# Variants of a minibinder against Sporulation protein

The target is Sporulation protein.

Target sequence: MEKWTEKPSDTQPHDLILEGRSKLTVTGVRRVIRCEPDGAAIETSRGILNLVGAELSVTALDLDLGEARLAGRIDALEYTEKRTPGGFLRRLAR

Starting binder sequence: GYYIIVAKLNMVDENGNPLTAYNVEVWDEDDDFVMQAVLMFDKDGNQLKLDVTYSEDASEEKKAEAKEVLKEFIREQGWDDFLKYLN

All structures and binding outcomes here are computed predictions, with no experimental measurements behind them.

## 1. Y2→M/V12→L

The Y2→M/V12→L variant is predicted to grip the target about as tightly as the starting design, which remains the reference. In a binder loop, V12 hydrogen-bonds backbone to backbone with target V58 and rests against target T59. Leucine keeps that pairing and leans on target S57 instead, suggesting that the main chain matters more here than side-chain shape. Binder position 2 only grazes the target's C-terminus with either residue.

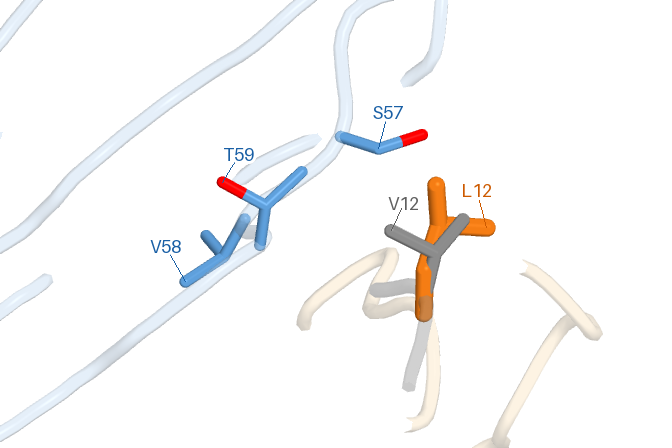
Binder V12→L is shown near target S57, V58 and T59, with the old side chain gray, the new one orange and target residues blue. Only one of the repeated predictions is pictured each time, with dashes for its possible hydrogen bonds; a bond that most other predictions lack is treated as absent in the text.

## 2. M11→F/V38→A

For M11→F/V38→A, predicted binding moves sharply downward, and the pair is dropped. In the reference, binder loop residue M11 lies against target V58, while V38 in the binder's third strand brushes target L63. The variant has no reliable bound arrangement. A rigid ring may fit poorly where flexible methionine sits, or alanine may leave a cavity, but the effects cannot be separated.

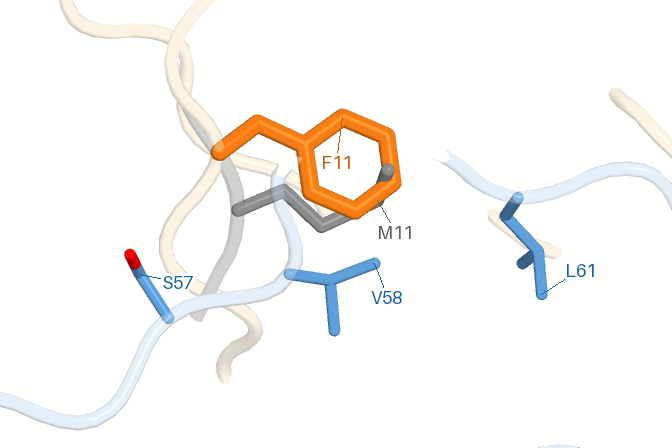
Binder M11→F is shown with target S57, V58 and L61.

## 3. V69→E/Q77→D

With V69→E/Q77→D in place, the binder roughly matches the reference in predicted binding, and neither replacement is kept. Both lie in the binder's helix. Position 69 skims target R94 before and after, without the glutamate forming a salt bridge, and position 77 has no lasting contact.

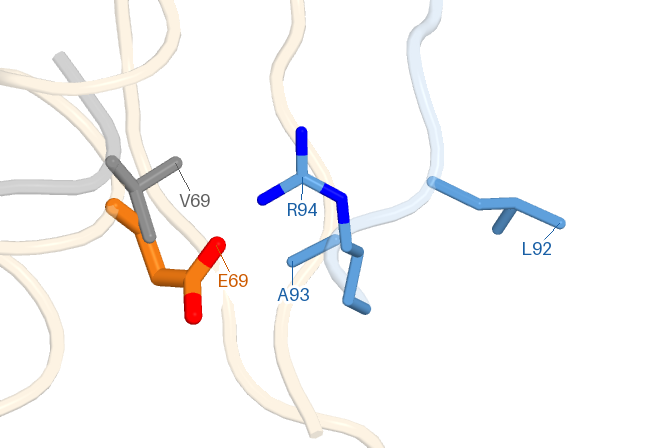
Binder V69→E is shown with target L92, A93 and R94.

## 4. E56→D/E68→D

The E56→D/E68→D variant's modelled grip is essentially unchanged, so the reference stands. Each replacement shortens an acidic side chain while preserving its charge. Binder loop position 56 gains only a glancing contact with target S9, and helix position 68 stays out of the interface.

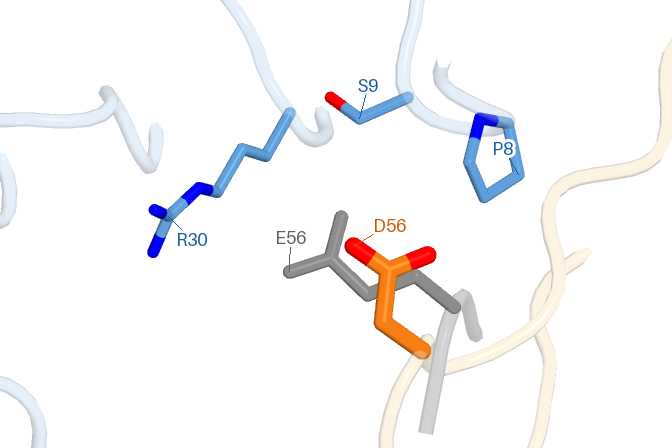
Binder E56→D is shown with target P8, S9 and R30.

## 5. L9→D/V12→T

Predicted binding falls steeply with L9→D/V12→T, which is discarded. Binder loop residue L9 normally nestles against target V32 and R34, and binder V12 pairs with the backbone of target V58. The variant cannot be placed dependably on the target. Burying a charge in place of leucine is a plausible cause, although the more polar threonine may contribute.

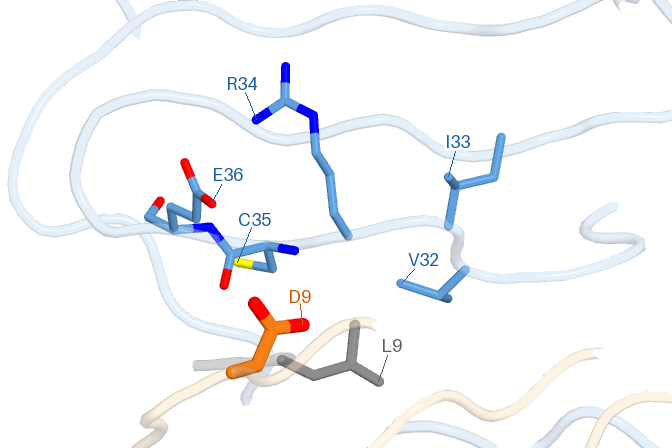
Binder L9→D is overlaid on the reference pose beside target V32, I33, R34, C35 and E36.

## 6. E25→Y

With E25→Y in place, the binder is predicted to underperform the reference, so glutamate stays. E25, in the binder's second strand, lies along target R31 and forms a salt bridge with it. The variant's binding geometry is uncertain. Tyrosine removes the charge and adds a large ring, so the cost may come from bulk rather than from the missing salt bridge.

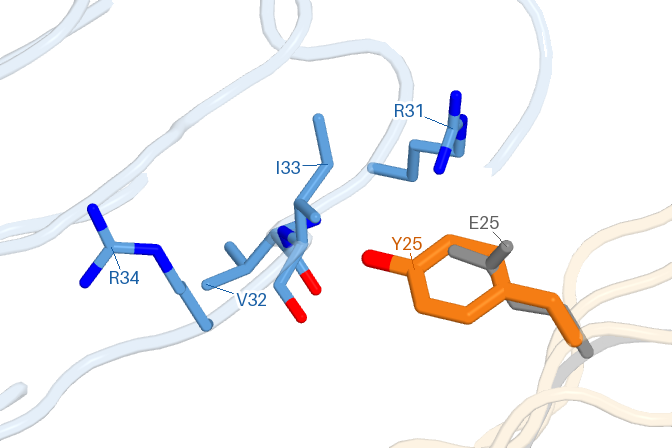
Binder E25→Y is overlaid on the reference pose beside target R31, V32, I33 and R34.

## 7. N10→S/W27→Y

The N10→S/W27→Y variant's predicted grip is looser, and the reference is retained. Binder loop residue N10 pairs its backbone with target C35 and V58, sits against C35 and S57, and hydrogen-bonds to the backbone of target L56. In the binder's second strand, W27 meets target P85. No trustworthy pose emerges for the variant. Serine may be too short to reproduce asparagine's contacts, though the smaller ring at 27 could also matter.

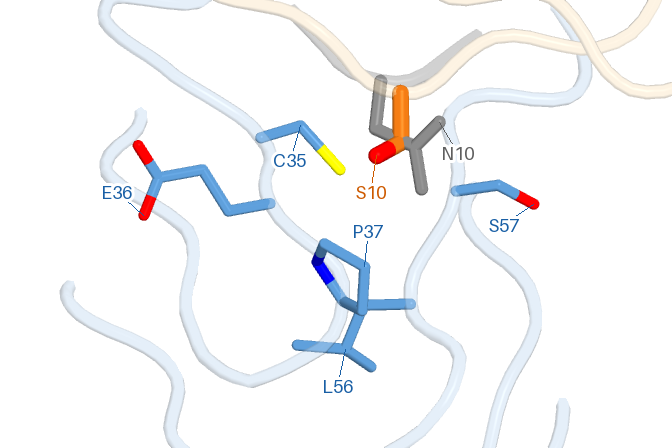
Binder N10→S is shown with target C35, E36, P37, L56 and S57.

## 8. N10→L/M11→L

For N10→L/M11→L, the direction of predicted binding is downward, and the pair is not adopted. Leucine lacks the amide of binder N10, which probably supplies the hydrogen bond to target L56. At binder position 11, its branched shape may suit target V58 less well than methionine does. With the bound geometry unresolved, either explanation remains possible.

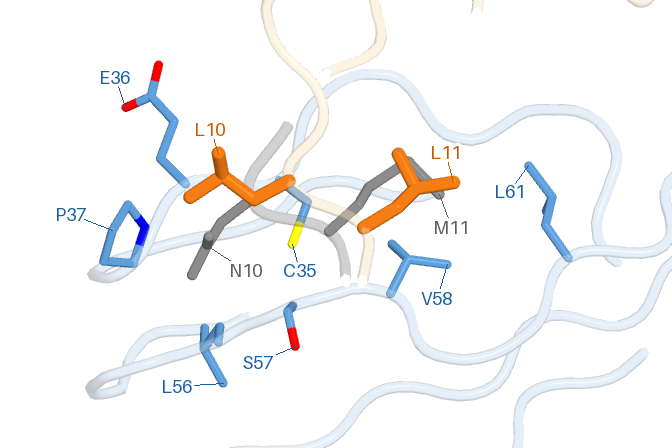
Binder N10→L/M11→L is shown with target C35, L56, S57, V58 and their neighbors.

## 9. A7→E/E65→R

With A7→E/E65→R in place, computed binding is about level with the reference, which stays. Position 7 in the binder's first strand still contacts target R34, but glutamate brings its charge close to the acidic target E36. Binder D51 and T53 gain contacts with target L63, perhaps offsetting that repulsion. Binder helix position 65 remains disengaged.

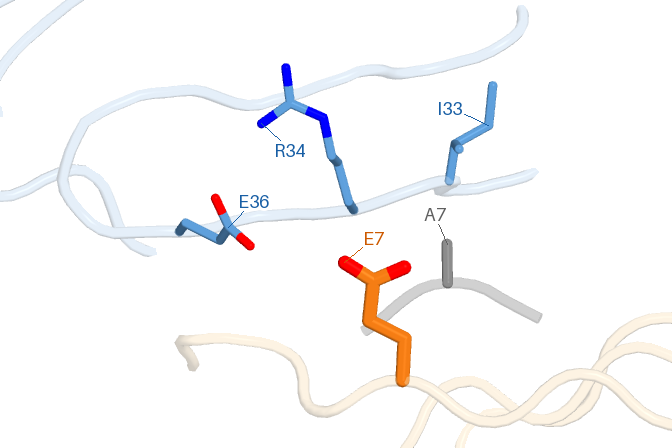
Binder A7→E is shown with target I33, R34 and E36.

## 10. Q36→I/V69→D

The Q36→I/V69→D variant is expected to hold the target about as firmly as before and is not carried forward. In the binder's third strand, isoleucine reduces Q36's packing against target R31 to light contact, while aspartate in the helix settles against target R94. Binder N10 gains contact with target E36, but binder I5 and A7 lose their packing. These shifts may cancel.

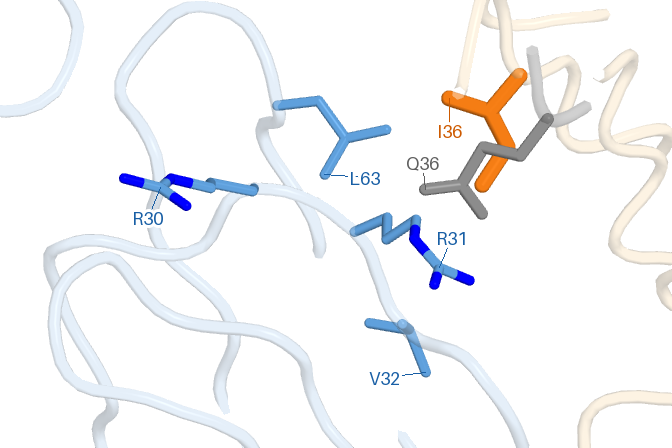
Binder Q36→I is shown with target R30, R31, V32 and L63.

## 11. E56→N

Predicted binding moves in neither direction with E56→N, leaving the reference unchanged. The neutral amide in this binder loop rests on target P8, whereas glutamate has no persistent partner. This peripheral contact appears to add little.

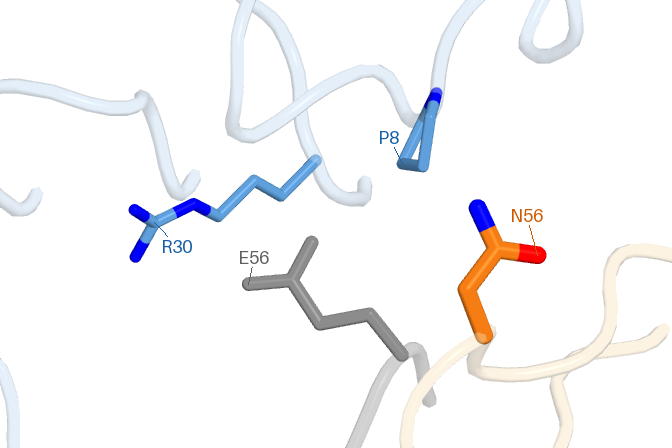
Binder E56→N is shown with target P8 and R30.

## 12. L9→G

With L9→G in place, the binder falls far short of the reference in predicted binding, so leucine is retained. Glycine removes the side chain that covers target V32 and R34 and makes the loop more flexible, and no well-defined complex results. Together with variant 5, this single replacement suggests that position 9 needs hydrophobic bulk.

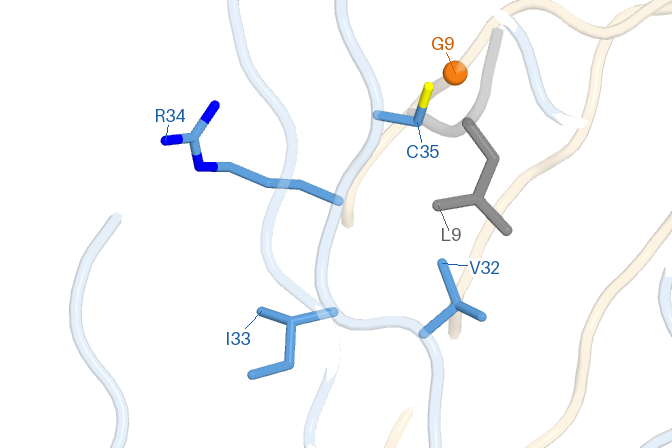
Binder L9→G is overlaid on the reference pose beside target V32, I33, R34 and C35.

## 13. V52→F/E56→P

The V52→F/E56→P variant's predicted grip is tighter, and it becomes the reference. In the binder's fourth strand, F52 lightly touches target L63 and D64, where valine has no stable contact. Loop position 56 engages nothing consistently before or after. Binder D51 gains packing and a hydrogen bond to the backbone of target L63, binder W27 reaches target R31, and binder A7 leaves target R34. The benefit may therefore be indirect, arising from a repacked strand, a stiffer loop or both.

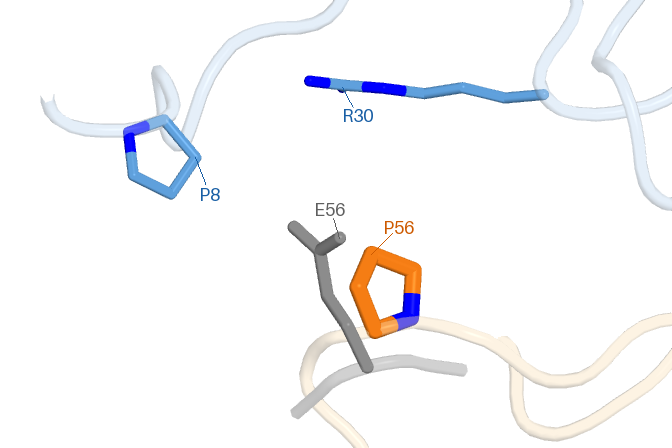
Binder E56→P is shown with target P8 and R30.

## 14. T53→G

For T53→G, predicted binding moves sharply upward, and this variant becomes the reference. Threonine in the binder's fourth strand presses against target L63, whereas glycine only skims L63 and D64. Binder D51 is no longer close to the like charge of target D64, and binder L9 gains contact with target V58. Binder N23 loses its hydrogen bond to target I33, and binder E25 its packing on target R31. Removing the branched side chain may relieve crowding and let the strand settle with less repulsion.

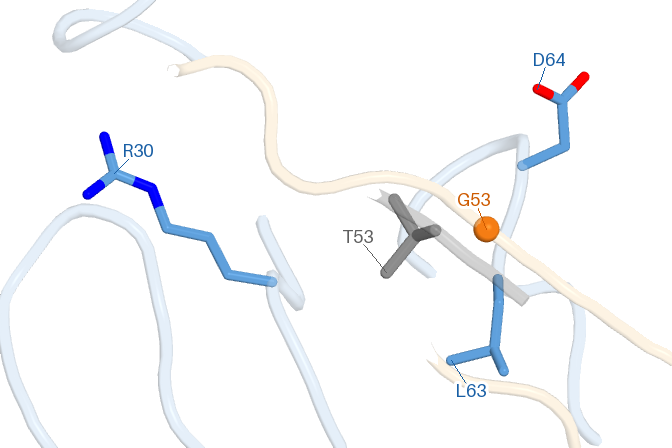
Binder T53→G is shown with target R30, L63 and D64.

## 15. Y3→V/N10→Y

With Y3→V/N10→Y in place, the binder is predicted to underperform the reference, and both replacements are dropped. Binder Y10 keeps the backbone pairing with target C35 and V58, but trades target S57 for P37 and loses the hydrogen bond to target L56. Position 3, in the binder's first strand, merely shifts a faint contact from target R91 to L92. The lost hydrogen bond is a plausible cause, consistent with variants 7 and 8, though it is not isolated.

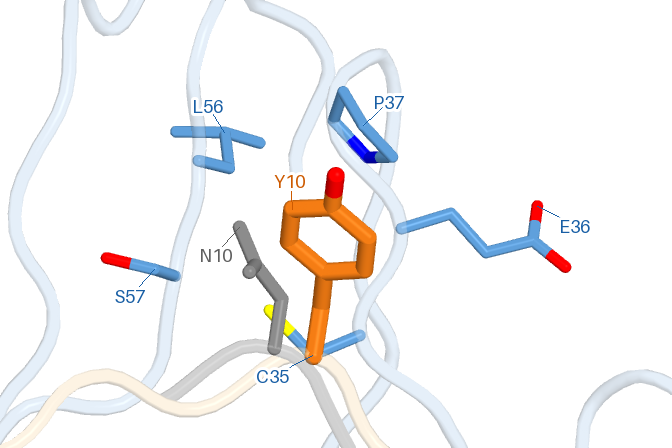
Binder N10→Y is shown with target C35, E36, P37, L56 and S57.

## 16. A7→S/F73→Y

The A7→S/F73→Y variant has a tighter modelled grip and takes over as the reference. Serine in the binder's first strand grazes target I33, where alanine has no regular contact, and helix position 73 stays off the interface. Binder N10 gains packing against target E36, while binder L9 loses target V58. These small changes do not clearly explain the gain or assign it to either replacement.

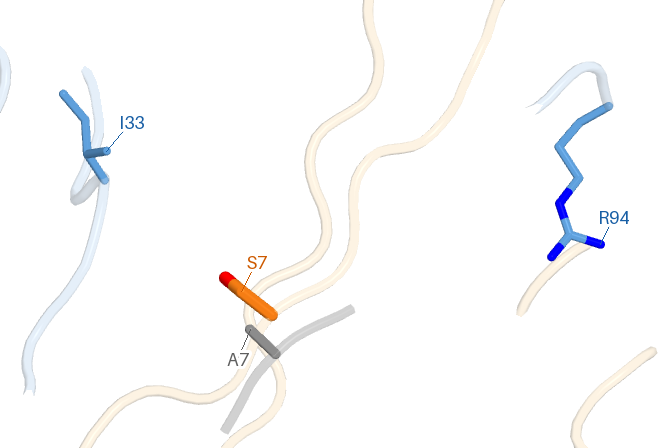
Binder A7→S is shown with target I33 and R94.

## 17. V12→M/E25→V

Predicted binding stays about level with V12→M/E25→V, so the reference holds. Binder M12 preserves the backbone pairing with target V58 and contact with S57, but gives up target T59. Binder V25 loses both the packing and the salt bridge with target R31. Unless methionine compensates, that bridge appears dispensable, which points toward bulk as the problem with E25→Y.

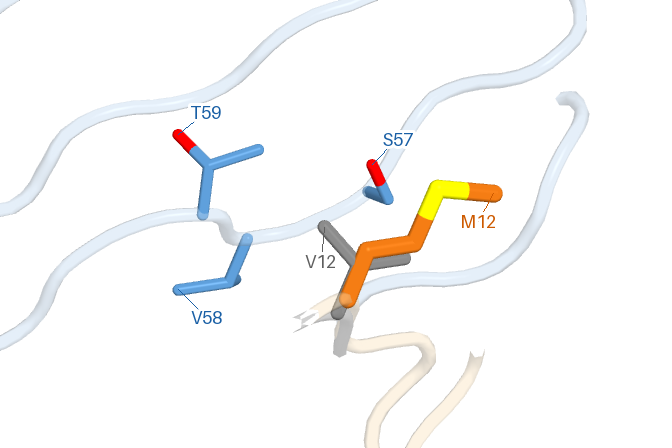
Binder V12→M is shown with target S57, V58 and T59.

## 18. I4→Q/D51→T

With I4→Q/D51→T in place, the binder is expected to roughly match the reference, and the pair is not kept. In the binder's fourth strand, threonine retains aspartate's contacts with target L63, including the hydrogen bond to its backbone, and exchanges target D62 for L61. Removing the like charge beside D62 brings no evident benefit. Binder position 4 has no sustained contact in either form.

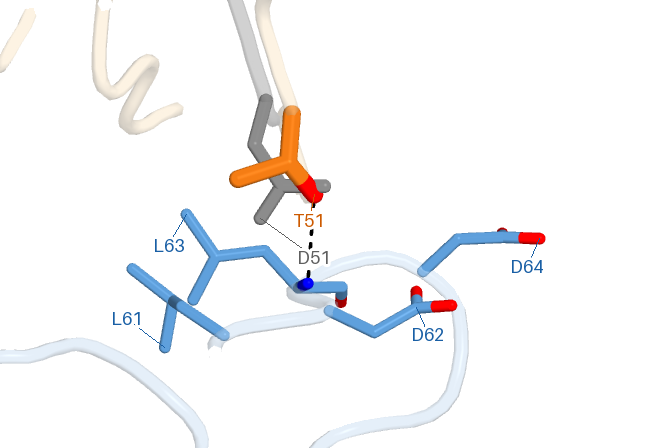
Binder D51→T is shown with target L61, D62, L63 and D64.

## 19. N23→I/D57→N

The N23→I/D57→N variant's computed grip is neither appreciably tighter nor looser, and the reference stays. In the binder's second strand, isoleucine swaps a hydrogen bond to the backbone of target V32 for packing against that residue. Binder L9 moves from target V32 and R34 to V58, and binder N10 loses target E36. Binder loop position 57 shifts a marginal contact from target R30 to D10. The new hydrophobic contacts may balance the losses.

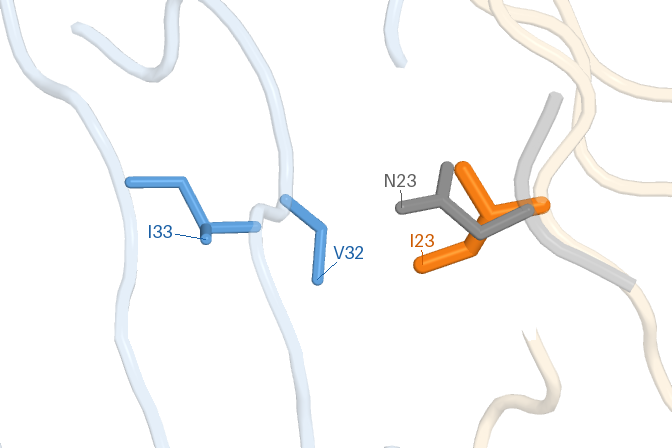
Binder N23→I is shown with target V32 and I33.

## Final design and target preferences

The best design overall is variant 16, which carries A7→S/V52→F/T53→G/E56→P/F73→Y and is predicted to bind far better than the starting design.

Final binder sequence: GYYIIVSKLNMVDENGNPLTAYNVEVWDEDDDFVMQAVLMFDKDGNQLKLDFGYSPDASEEKKAEAKEVLKEYIREQGWDDFLKYLN

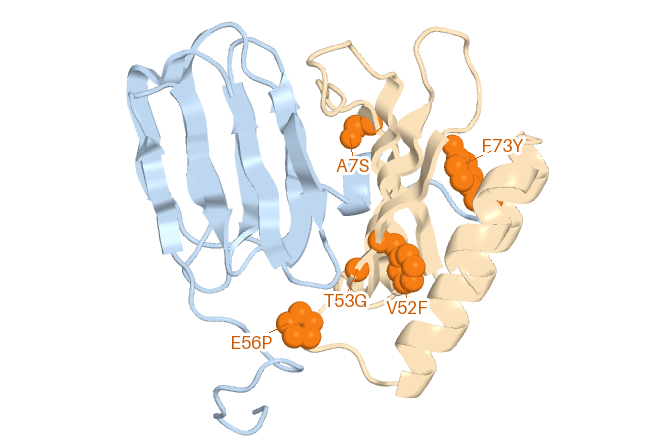
The final complex is shown with the target pale blue, the binder pale orange and side chains that differ from the start as orange spheres.

The predictions favor a binder loop at positions 9 to 12 that pairs its backbone with target C35 and V58. Position 9 calls for a hydrophobic side chain such as leucine against target V32 and R34. Asparagine at 10, reaching the backbone of target L56, and methionine at 11, against target V58, are preferred, although both are tested only in paired replacements. Position 12 accepts valine, leucine or methionine.

Binder E25, W27, F33 and Q36 surround target R31. The models tolerate aliphatic residues at 25 and 36, and at 23 beside target V32, so these polar interactions appear replaceable.

Along target L61 to D64, binder V38 supplies hydrophobic packing, aspartate or threonine at 51 hydrogen-bonds to the L63 backbone, and binder F52 pairs its backbone with D64. Glycine at 53 gives the clearest predicted gain from a single replacement, while V52→F/E56→P and A7→S/F73→Y are supported only as pairs.

The predictions disfavor glycine at binder position 9 and tyrosine at 25. On the less direct evidence of paired replacements, they also argue against aspartate at 9 and against replacing binder N10 or M11.